The target was large ribosomal subunit protein bL17.

Target sequence: MPGTRKLGRDTAHRTAMLRGMVTFLLENGKIETTVTRAKEVRSLTEKLITLAQENNLHNQRMALSFITKEDVTHKLFSEIAPKYADRKGGYTRITKIGPRRGDAAEMAIIELI

Starting antibody Fv, with VH and VL each numbered sequentially: VH: DVQLQESGPSLVKPSQTLSLTCSVTGDSIDDKVWSWIRKFPGNRLEYMGFVFIPGIQDYNPSLKSRISITRDTSKNQYYLDLNSVTTEDTATYYCANNNLKYWGQGTLVTVSA VL: DIVLTQSPATLSVTPGNSVSLSCRASQSVLNQLHWYQQKSHESPRLLIKYASTLMSGIPSRFSGSGSGTDFTLSINSVETEDFGMYFCQQDASDPITFGGGTKLEIK

Predicted starting complex, target first:
């Protein structure tokens, strides 16, 4: 793709981190992280939950291209997404829990509602 | 009500790049999947591919070396670029949403010297 | 690629009569087979999703049946507004593919 050369290694590492965190949130229902990362994870997680509102093989393959565990993808479609059938977004909650001791990073818990 | 509208040139010369824009109103493109489909003379339909959140896009294998589908959420638009066109790429091009319920009006693109 | 073969290619019918349009898949698509109507100078219109689910706003004279590889779109008591092209589409396997279409025309 033209114009993406500069995004190589750092973008791939960041993408891998976000994929892992989204997969973990879907698997475990909550994750503790920085406020900044929680907001990014929220954005991606909610888009995947919206995708999963229509349960078909095409959408499952799309989700699996991002979610790193096949059983978590199945859980997304069979258990998680149906809980939110009557909602348009707002599937997660971020709760700020204050600065971390070491580096004072603003920390939060993001969880599936 | 979601509305989609294709725009771009109606005539493209062989070997050039066909570039089309889909403008979406009534919904944000940010959290949903957006597709391109074309209809050849003789009524044959071909699914070209889709774009979703960053890192999730895919293309028909028949086009994979020549096609790019991208988006600009700030303009609420997504795009088709088809490189190295031939007269066989003459078709009516449609943009559509994921479940192919909402379609644009279509734009005829003729590839001719 | 999954090939969807529609038959007949053209179907001539007198308004008031009923018709059935066939779509056969080269391998199982489960129930992930969808039906569209396209009239002249219009965009495709989704009629039926998942083989048999009638979309909101579509007249009840349309119905769909089948699973696996053999699917049928039925139109009970065809009206003049029903003439046009009908396509089936599958999304069970990538890439998404469409059938070649059946032209429904007045006899």
């Amino acid at each position: 793709m033209p114009g993406t050369r500069k995004l190589g290694r750092d973008t791939a590492h960041r993408t891998a981190m976000l994929r892992g965190m989204v997969t973990f949130l879907l698997e475990n229902g909550k994750i503790e992280t920085t406020v900044t990362r929680a907001k990014e994870v929220r954005s991606l997680t909610e888009k995947l939950i919206t995708l999963a509102q229509e349960n078909n093989l095409h959408n499952q393959r799309m989700a699996l291209s991002f979610i790193t565990k096949e059983d978590v993808t199945h859980k997304l479609f069979s258990e998680i997404a149906p809980k939110y059938a009557d909602r348009k977004g707002g599937y997660t909650r971020i709760t700020k829990i204050g600065p971390r001791r070491g580096d004072a990073a603003e920390m939060a818990i993001i969880e599936l509602i | 009500d979601v509305q989609l509208q294709e725009s771009g040139p109606s005539l493209v010369k062989p070997s050039q790049t066909l570039s089309l824009t889909c403008s979406v109103t009534g919904d944000s493109i940010d959290d949903k999947v957006w597709s391109w489909i074309r209809k050849f003379p003789g009524n044959r339909l071909e699914y070209m591919g889709f774009v979703f959140i960053p890192g999730i896009q895919d293309y028909n294998p028949s086009l994979k070396s020549r096609i790019s589908i991208t988006r600009d959420t700030s303009k609420n638009q997504y795009y088709l670029d088809l490189n190295s066109v031939t007269t066989e790429d003459t078709a009516t091009y449609y943009c559509a949403n994921n479940n192919l319920k909402y379609w644009g009006q279509g734009t005829l693109v003729t590839v001719s010297a | 690629d999954i090939v969807l073969t529609q038959s007949p290619a053209t179907l001539s019918v007198t308004p008031g009569n009923s018709v059935s349009l066939s779509c056969r898949a080269s391998q199982s698509v489960l129930n992930q087979l969808h039906w569209y109507q396209q009239k002249s100078h219009e965009s495709p219109r989704l009629l039926i999703k998942y083989a048999s689910t009638l979309m909101s706003g579509i007249p009840s004279r349309f119905s769909g049946s089948g699973s696996g590889t053999d699917f049928t779109l039925s139109i009970n008591s065809v009206e003049t507004e029903d003439f046009g092209m009908y396509f089936c589409q599958q999304d069970a396997s990538d890439p998404i593919t469409f059938g070649g279409g059946t032209k429904l025309e007045i006899k």

All structures and binding changes described here were predicted by computation, and none was observed in an experiment.

## Candidate 1: Two swaps in CDR-L3

The first candidate combined VL D91→F and VL S93→G. In the starting design, which served as the baseline, VL D91 lay against target H58 and VL S93 only grazed target R61. Computed binding was essentially unchanged, and neither swap was kept.

The phenylalanine rested on target N56 instead of H58, while the glycine stayed in marginal contact with R61. One contact had apparently been traded for another of similar worth.

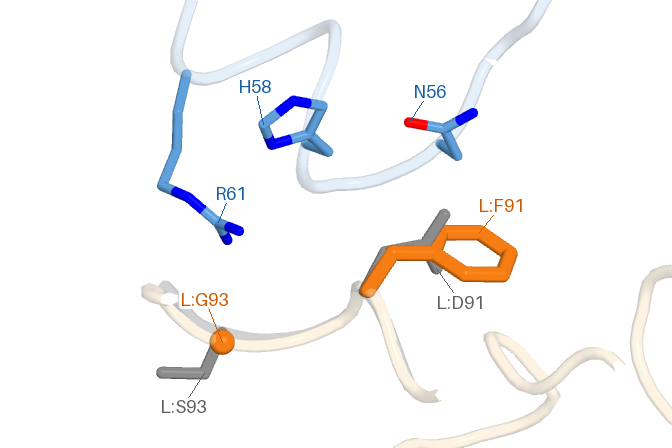
VL D91→F and VL S93→G near target N56, H58 and R61, with old side chains in gray, new ones in orange and target residues in blue. Dashes in these pictures mark polar contacts in a single prediction; only those that persist from model to model count as bonds in the text.

## Candidate 2: A ring in each chain

VH D31→W replaced an aspartate that leaned on target K47, and VL I96→H replaced an isoleucine that touched target H58. The pair was computed to be strongly unfavorable and was dropped.

No reliable pose emerged, so the new contacts were unknown. Either the bulk of tryptophan or the polarity of histidine could have disturbed the fit.

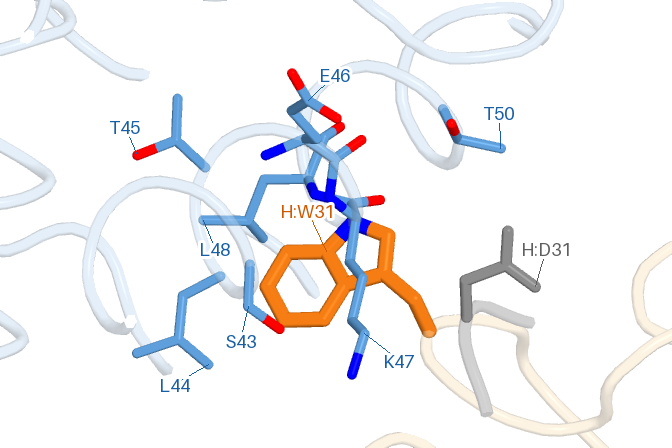
VH D31→W, overlaid on the baseline pose near target L44, K47 and L48.

## Candidate 3: A hydroxyl at VH 52

VH F52→Y added a hydroxyl to a ring that sat against target K47 and L51. The modelled interaction became much weaker, and phenylalanine was retained.

The complex could not be predicted with confidence. Leucine and the hydrocarbon stem of lysine form a nonpolar surface, where a hydroxyl plausibly cost more to strip of water than it returned.

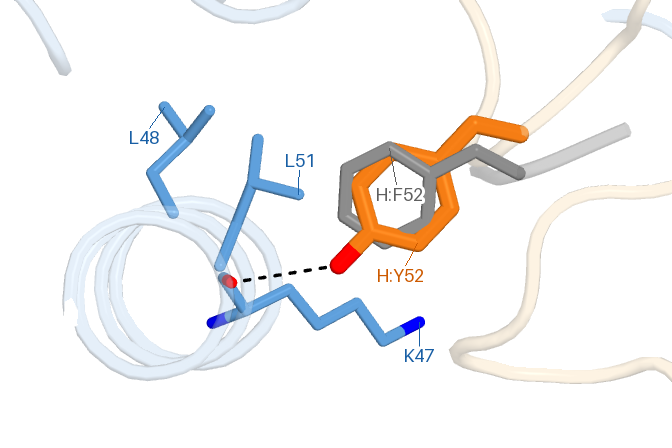
VH F52→Y beside target K47, L48 and L51.

## Candidate 4: A longer amide in CDR-H3

VH N99→Q lengthened a side chain that only just reached target E54. Computed binding stayed about level, so the baseline stood.

The glutamine formed a hydrogen bond to target E54. Such a bond often merely replaces one to water, which may explain why it brought no clear gain.

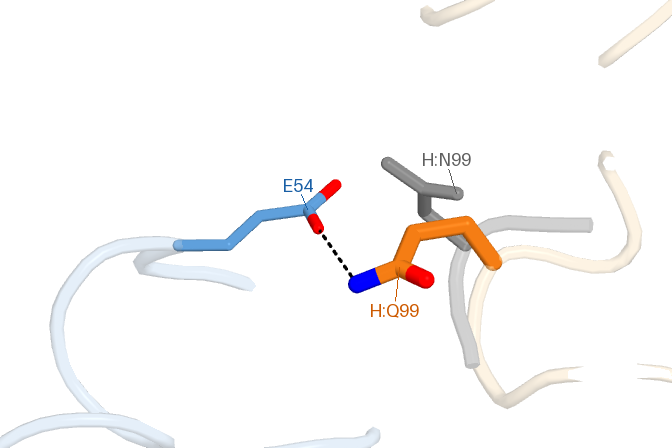
VH N99→Q beside target E54.

## Candidate 5: Methionine at VL 91

VL D91→M replaced the aspartate against target H58 with a flexible, nonpolar side chain. Computed binding went up, and this candidate became the baseline.

The methionine touched both target N56 and H58, and a backbone hydrogen bond linked it to target R61. Phenylalanine in candidate 1 had also removed the charge but reached only N56. The advantage therefore probably lay in a shape that could follow both residues.

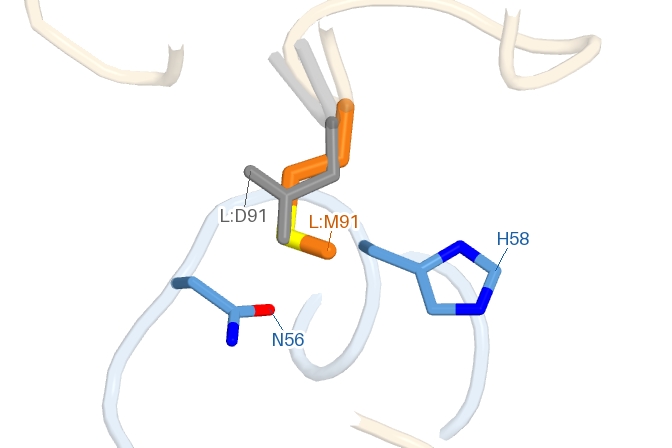
VL D91→M beside target N56 and H58.

## Candidate 6: Tyrosine on the new baseline

VH F52→Y was tested in the presence of VL M91, a setting in which the phenylalanine contacted target K47, L51 and M62. Computed binding fell sharply, and the swap was discarded.

The tyrosine kept its contact with target L51 and made a hydrogen bond to the K47 backbone, but no longer packed against K47 or M62. The new bond seemingly could not pay for placing a polar group in this patch.

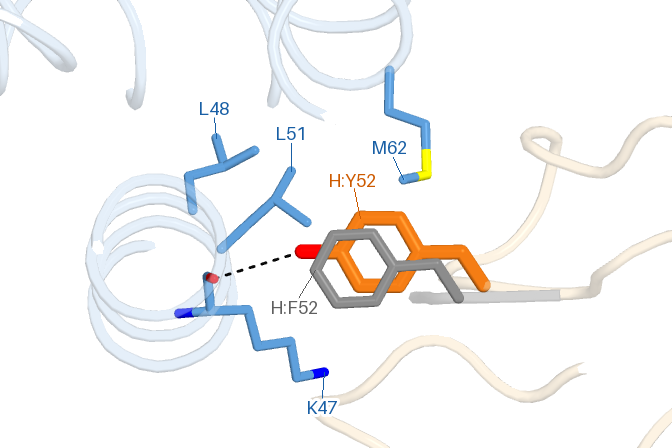
VH F52→Y among target K47, L48, L51 and M62.

## Candidate 7: Two swaps in each chain

This candidate carried VH D31→I, VH F52→Y, VL K49→R and VL Y50→F. VH D31 had touched target K47, and VH F52 had covered K47, L51 and M62. VL K49 had brushed target E54, while VL Y50 had both packed against and hydrogen-bonded to E54 and N56. Together the swaps were computed to be highly unfavorable, and none was kept.

The pose was too uncertain to interpret. Tyrosine at VH 52 could have caused the loss by itself, so little could be learned about the other three swaps.

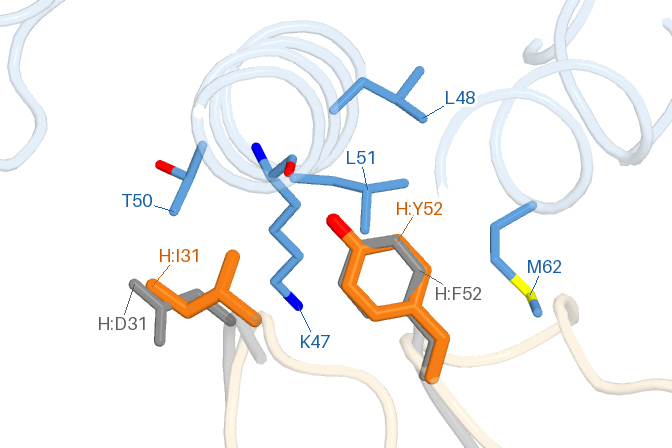
VH F52→Y and VH D31→I near target K47, L48, T50, L51 and M62.

## Candidate 8: Tryptophan at VH 31

VH D31→W was made alone, again replacing the aspartate that rested on target K47. The modelled interaction weakened greatly, leaving the baseline in place.

No dependable pose was found, but the swap was now shown to be damaging without its partner from candidate 2. The large indole may have crowded the target helix around K47, and the loss of a negative charge near that lysine may have added to the cost.

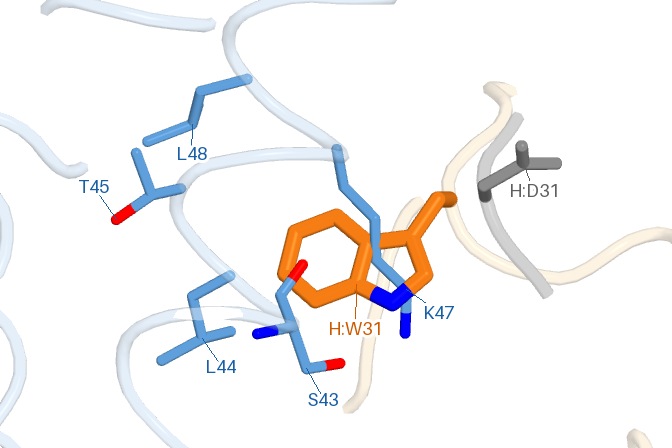
VH D31→W, overlaid on the baseline pose near target S43, L44, T45, K47 and L48.

## Candidate 9: Two changes of charge

VH K101→S removed a lysine that had no lasting contact with the target. VL Q32→E altered a glutamine that lay against target N56 and L57 and hydrogen-bonded to the L57 backbone. The pair was computed to be favorable, and both swaps entered the baseline.

The glutamate kept the same contacts, and the serine made no steady ones. Elsewhere, VH N98 gained a hydrogen bond to target H58, and VL M91 lost its contact with target N56. Both swaps made the binder more negative, which perhaps suited a site bearing K47 and R61, but their contributions could not be separated.

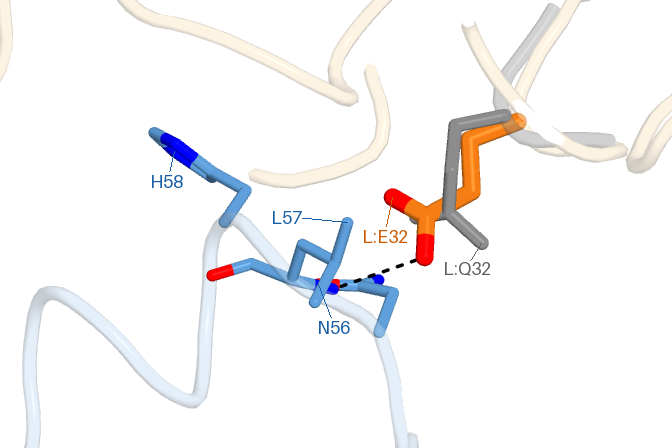
VL Q32→E beside target N56, L57 and H58.

## Candidate 10: The ring at VH 52

VH F52→Y was applied to this more acidic baseline, whose phenylalanine touched target K47 and L51. Computed binding went down steeply, and the swap was rejected.

The tyrosine preserved both contacts and hydrogen-bonded to the target K47 backbone, although VL I96 lost touch with target H58. The local contacts did not explain so large a drop. A penalty for burying the hydroxyl remained a plausible reason across all three baselines.

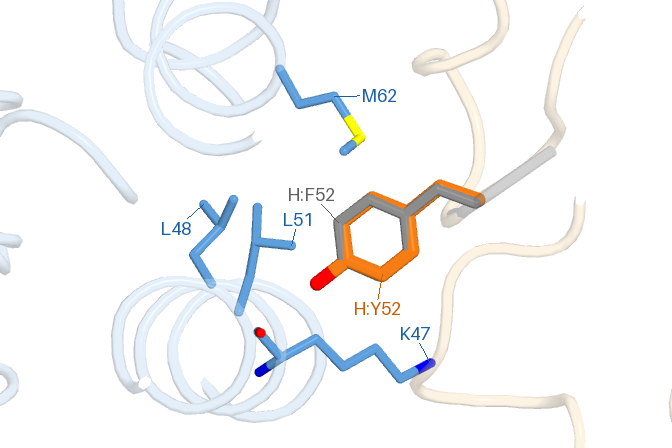
VH F52→Y with target K47, L48, L51 and M62.

## Candidate 11: Swaps in four loops

The swaps were VH V33→Q, VH I53→P, VH N98→L and VL D94→E. VH V33 had contacted target M62, VH I53 had lain on target L44 and K47, and VH N98 had hydrogen-bonded to target H58 and N59. VL D94 had rested against target R61 in a salt bridge. The modelled interaction was far weaker, so the set was abandoned.

Without a trustworthy pose, no single cause could be assigned. A polar amide beside methionine, a proline constraining CDR-H2, lost hydrogen bonds and a displaced salt bridge were all possible.

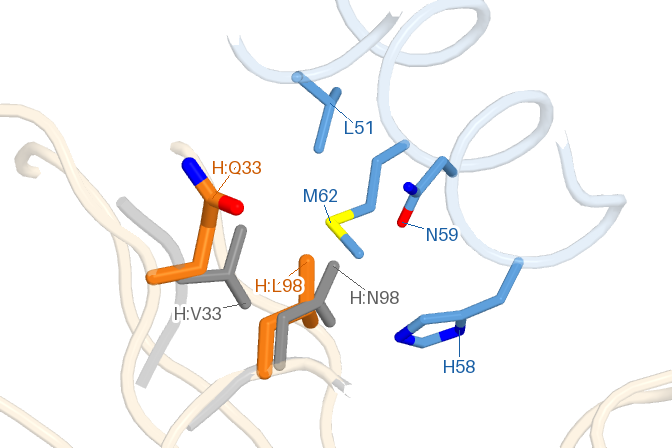
VH N98→L and VH V33→Q, overlaid on the baseline pose near target L51, H58, N59 and M62.

## Candidate 12: Both ends of the interface

VH D31→S and VH F52→Y were combined with VL E32→D and VL S93→P. Both VH residues had touched target K47, with F52 also reaching target L51. VL E32 had contacted target N56 and L57 and bonded to the L57 backbone, while VL S93 had skimmed target R61. The combination was computed to be very unfavorable, and the baseline was retained.

The binder could not be placed reliably. Tyrosine at VH 52 was again a sufficient explanation, and it would have masked any effect of the other swaps.

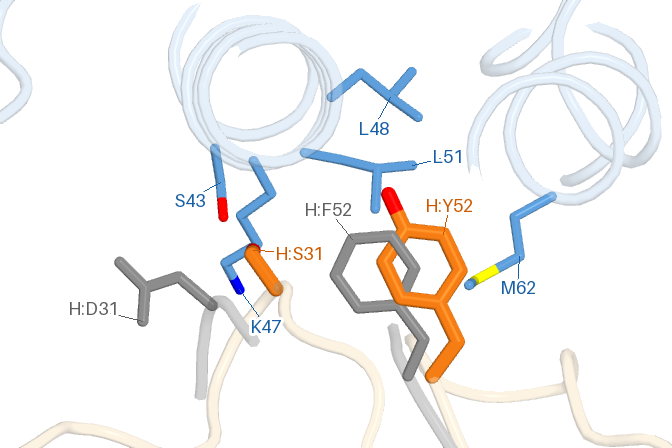
VH F52→Y and VH D31→S, overlaid on the baseline pose near target K47, L48, L51 and M62.

## Candidate 13: Size and charge together

This candidate joined VH D31→E, VH I56→F, VL M91→R and VL D94→G. VH D31 had touched target K47, and VH I56 had sat against target M62 and F66. VL M91 had contacted target H58 and shared a backbone hydrogen bond with target R61, the salt-bridge partner of VL D94. Computed binding dropped a long way, and nothing was carried forward.

No pose was convincing. The VL swaps added a positive charge and removed a negative one near target R61, which was likely costly, although crowding by the new phenylalanine could also have contributed.

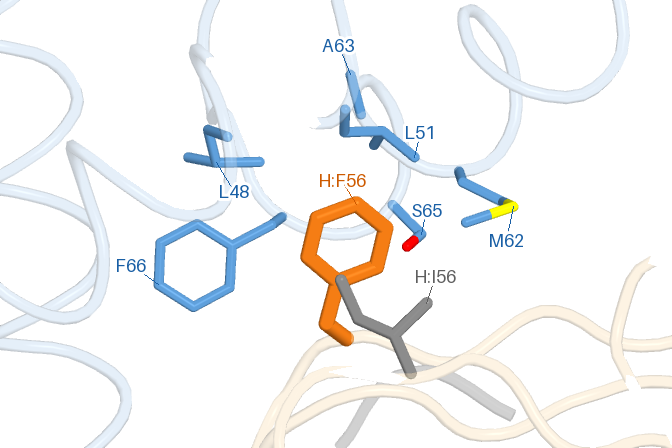
VH I56→F near target L48, L51, M62, S65 and F66.

## Candidate 14: Four swaps in VH

VH W34→S, I53→M, N98→D and N99→Q were made together. VH W34 had made no steady target contact, whereas VH I53 had touched target L44 and K47. VH N98 had hydrogen-bonded to target H58 and N59, and VH N99, in this baseline, to target E54. The modelled interaction got stronger, and all four swaps joined the baseline.

The methionine reached target L44, K47, L48 and F66. VH Q99 bonded to target N59, while VH S34 and D98 had no persistent contacts. VL K49 gained a salt bridge with target E54, and VH D31 ceased to pack against target K47. Broader nonpolar packing, rearranged polar contacts or the added negative charge could each have helped, but no swap could be credited alone.

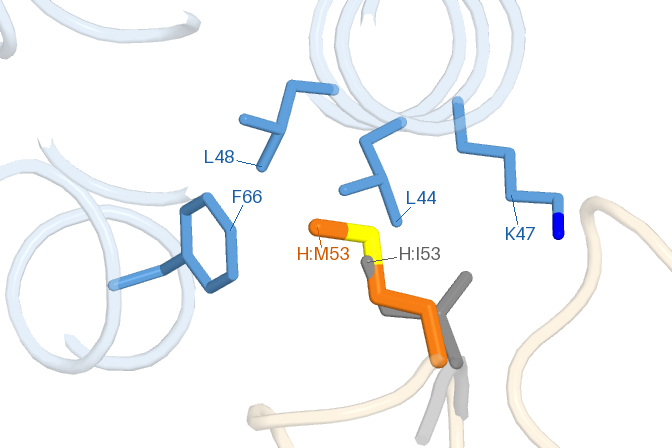
VH I53→M beside target L44, K47, L48 and F66.

## Candidate 15: Two reversions and two nonpolar swaps

VH M53→I and VH D98→N restored earlier residues, alongside VH I56→M and VL M91→L. VH M53 had covered target L44, K47, L48 and F66, VH I56 had touched target M62 and F66, and VH D98 had lacked a steady partner. VL M91 had contacted target H58, with a backbone hydrogen bond to R61. Computed binding went down, and the baseline was kept.

The restored isoleucine touched the same four target residues, so that reach was not unique to methionine. VH M56 added target L48, and VH N98 grazed target L51, N59 and M62. VL L91 touched target N56 and H58 but lacked the bond to R61. Elsewhere, VH D31 regained target K47, while VH F52 lost target M62. The two lost interactions may have outweighed the added packing, and the removal of a negative charge may also have mattered.

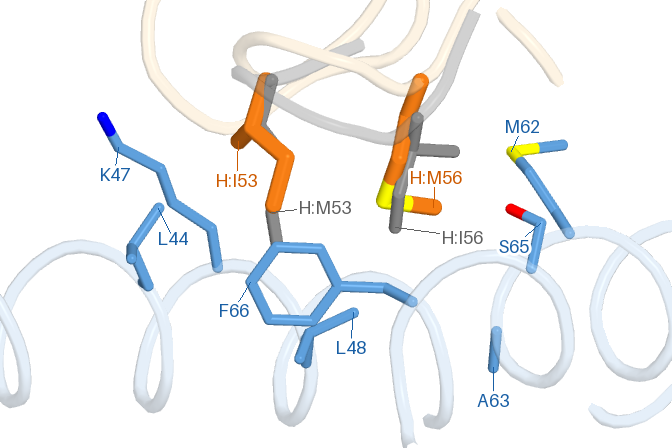
VH M53→I and VH I56→M near target L44, K47, L48, M62 and F66.

## Candidate 16: Four nonpolar replacements

VH D30→L and VH I56→M accompanied VL A92→L and VL I96→V. VH D30 had formed a salt bridge with target K47, and VH I56 had lain against target M62 and F66. VL A92 had made a backbone hydrogen bond to target R61, and VL I96 had touched target H58. The set was computed to be strongly unfavorable and was not adopted.

The predicted arrangement was unreliable. Loss of the salt bridge was one likely cause, but a larger residue at VL 92 or a smaller one at VL 96 might equally have spoiled the fit.

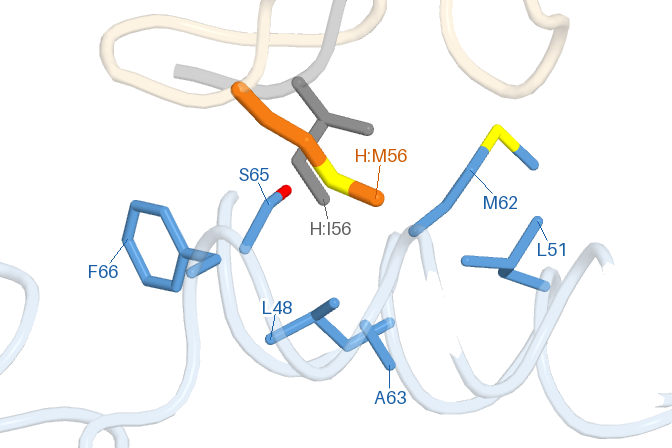
VH I56→M near target L48, L51, M62 and F66.

## The resulting design

Candidate 14 was the best design overall, with computed binding far above that of the start. It carried VH W34→S, I53→M, N98→D, N99→Q and K101→S, together with VL Q32→E and D91→M.

Final sequence: VH: DVQLQESGPSLVKPSQTLSLTCSVTGDSIDDKVSSWIRKFPGNRLEYMGFVFMPGIQDYNPSLKSRISITRDTSKNQYYLDLNSVTTEDTATYYCANDQLSYWGQGTLVTVSA VL: DIVLTQSPATLSVTPGNSVSLSCRASQSVLNELHWYQQKSHESPRLLIKYASTLMSGIPSRFSGSGSGTDFTLSINSVETEDFGMYFCQQMASDPITFGGGTKLEIK

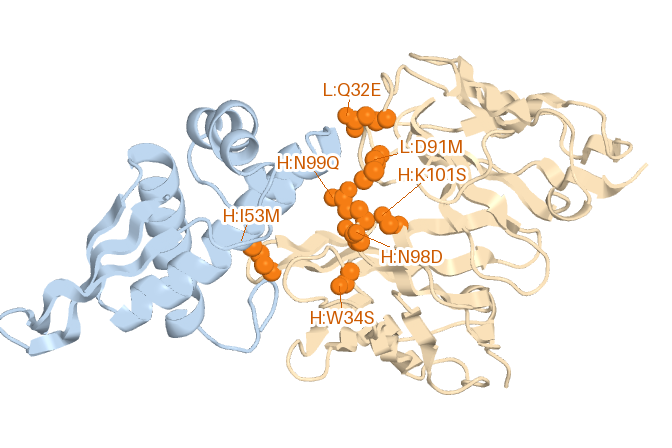
The whole final complex, with the target in pale blue, the binder in pale orange and side chains that differ from the start as orange spheres.

The predictions favored a nonpolar VH surface against the helical target residues L44, L48, L51, M62 and F66. Aromatic VH F50 and F52 supplied it, along with V33, M53 and I56. Around this patch, acidic VH D30 paired with target K47, VH G55 made a backbone hydrogen bond to target R19, and the amide of VH Q99 bonded to target N59.

In VL, the favored design placed flexible M91 and nonpolar I96 against target H58, and the methionine was the only swap that raised computed binding by itself. Target R61 was held by acidic VL D94 and by backbone hydrogen bonds at VL 91 and 92. Basic VL K49 met target E54, the hydroxyl-bearing ring of VL Y50 engaged target E54 and N56, and VL E32 bonded to the target L57 backbone.

The clearest swaps to avoid were tyrosine at VH 52 and tryptophan at VH 31. More tentatively, since the evidence came from combined swaps, the predictions favored keeping the acids opposite target K47 and R61 and making the binder more negative overall. An extra hydrogen bond or packing contact did not by itself ensure stronger predicted binding.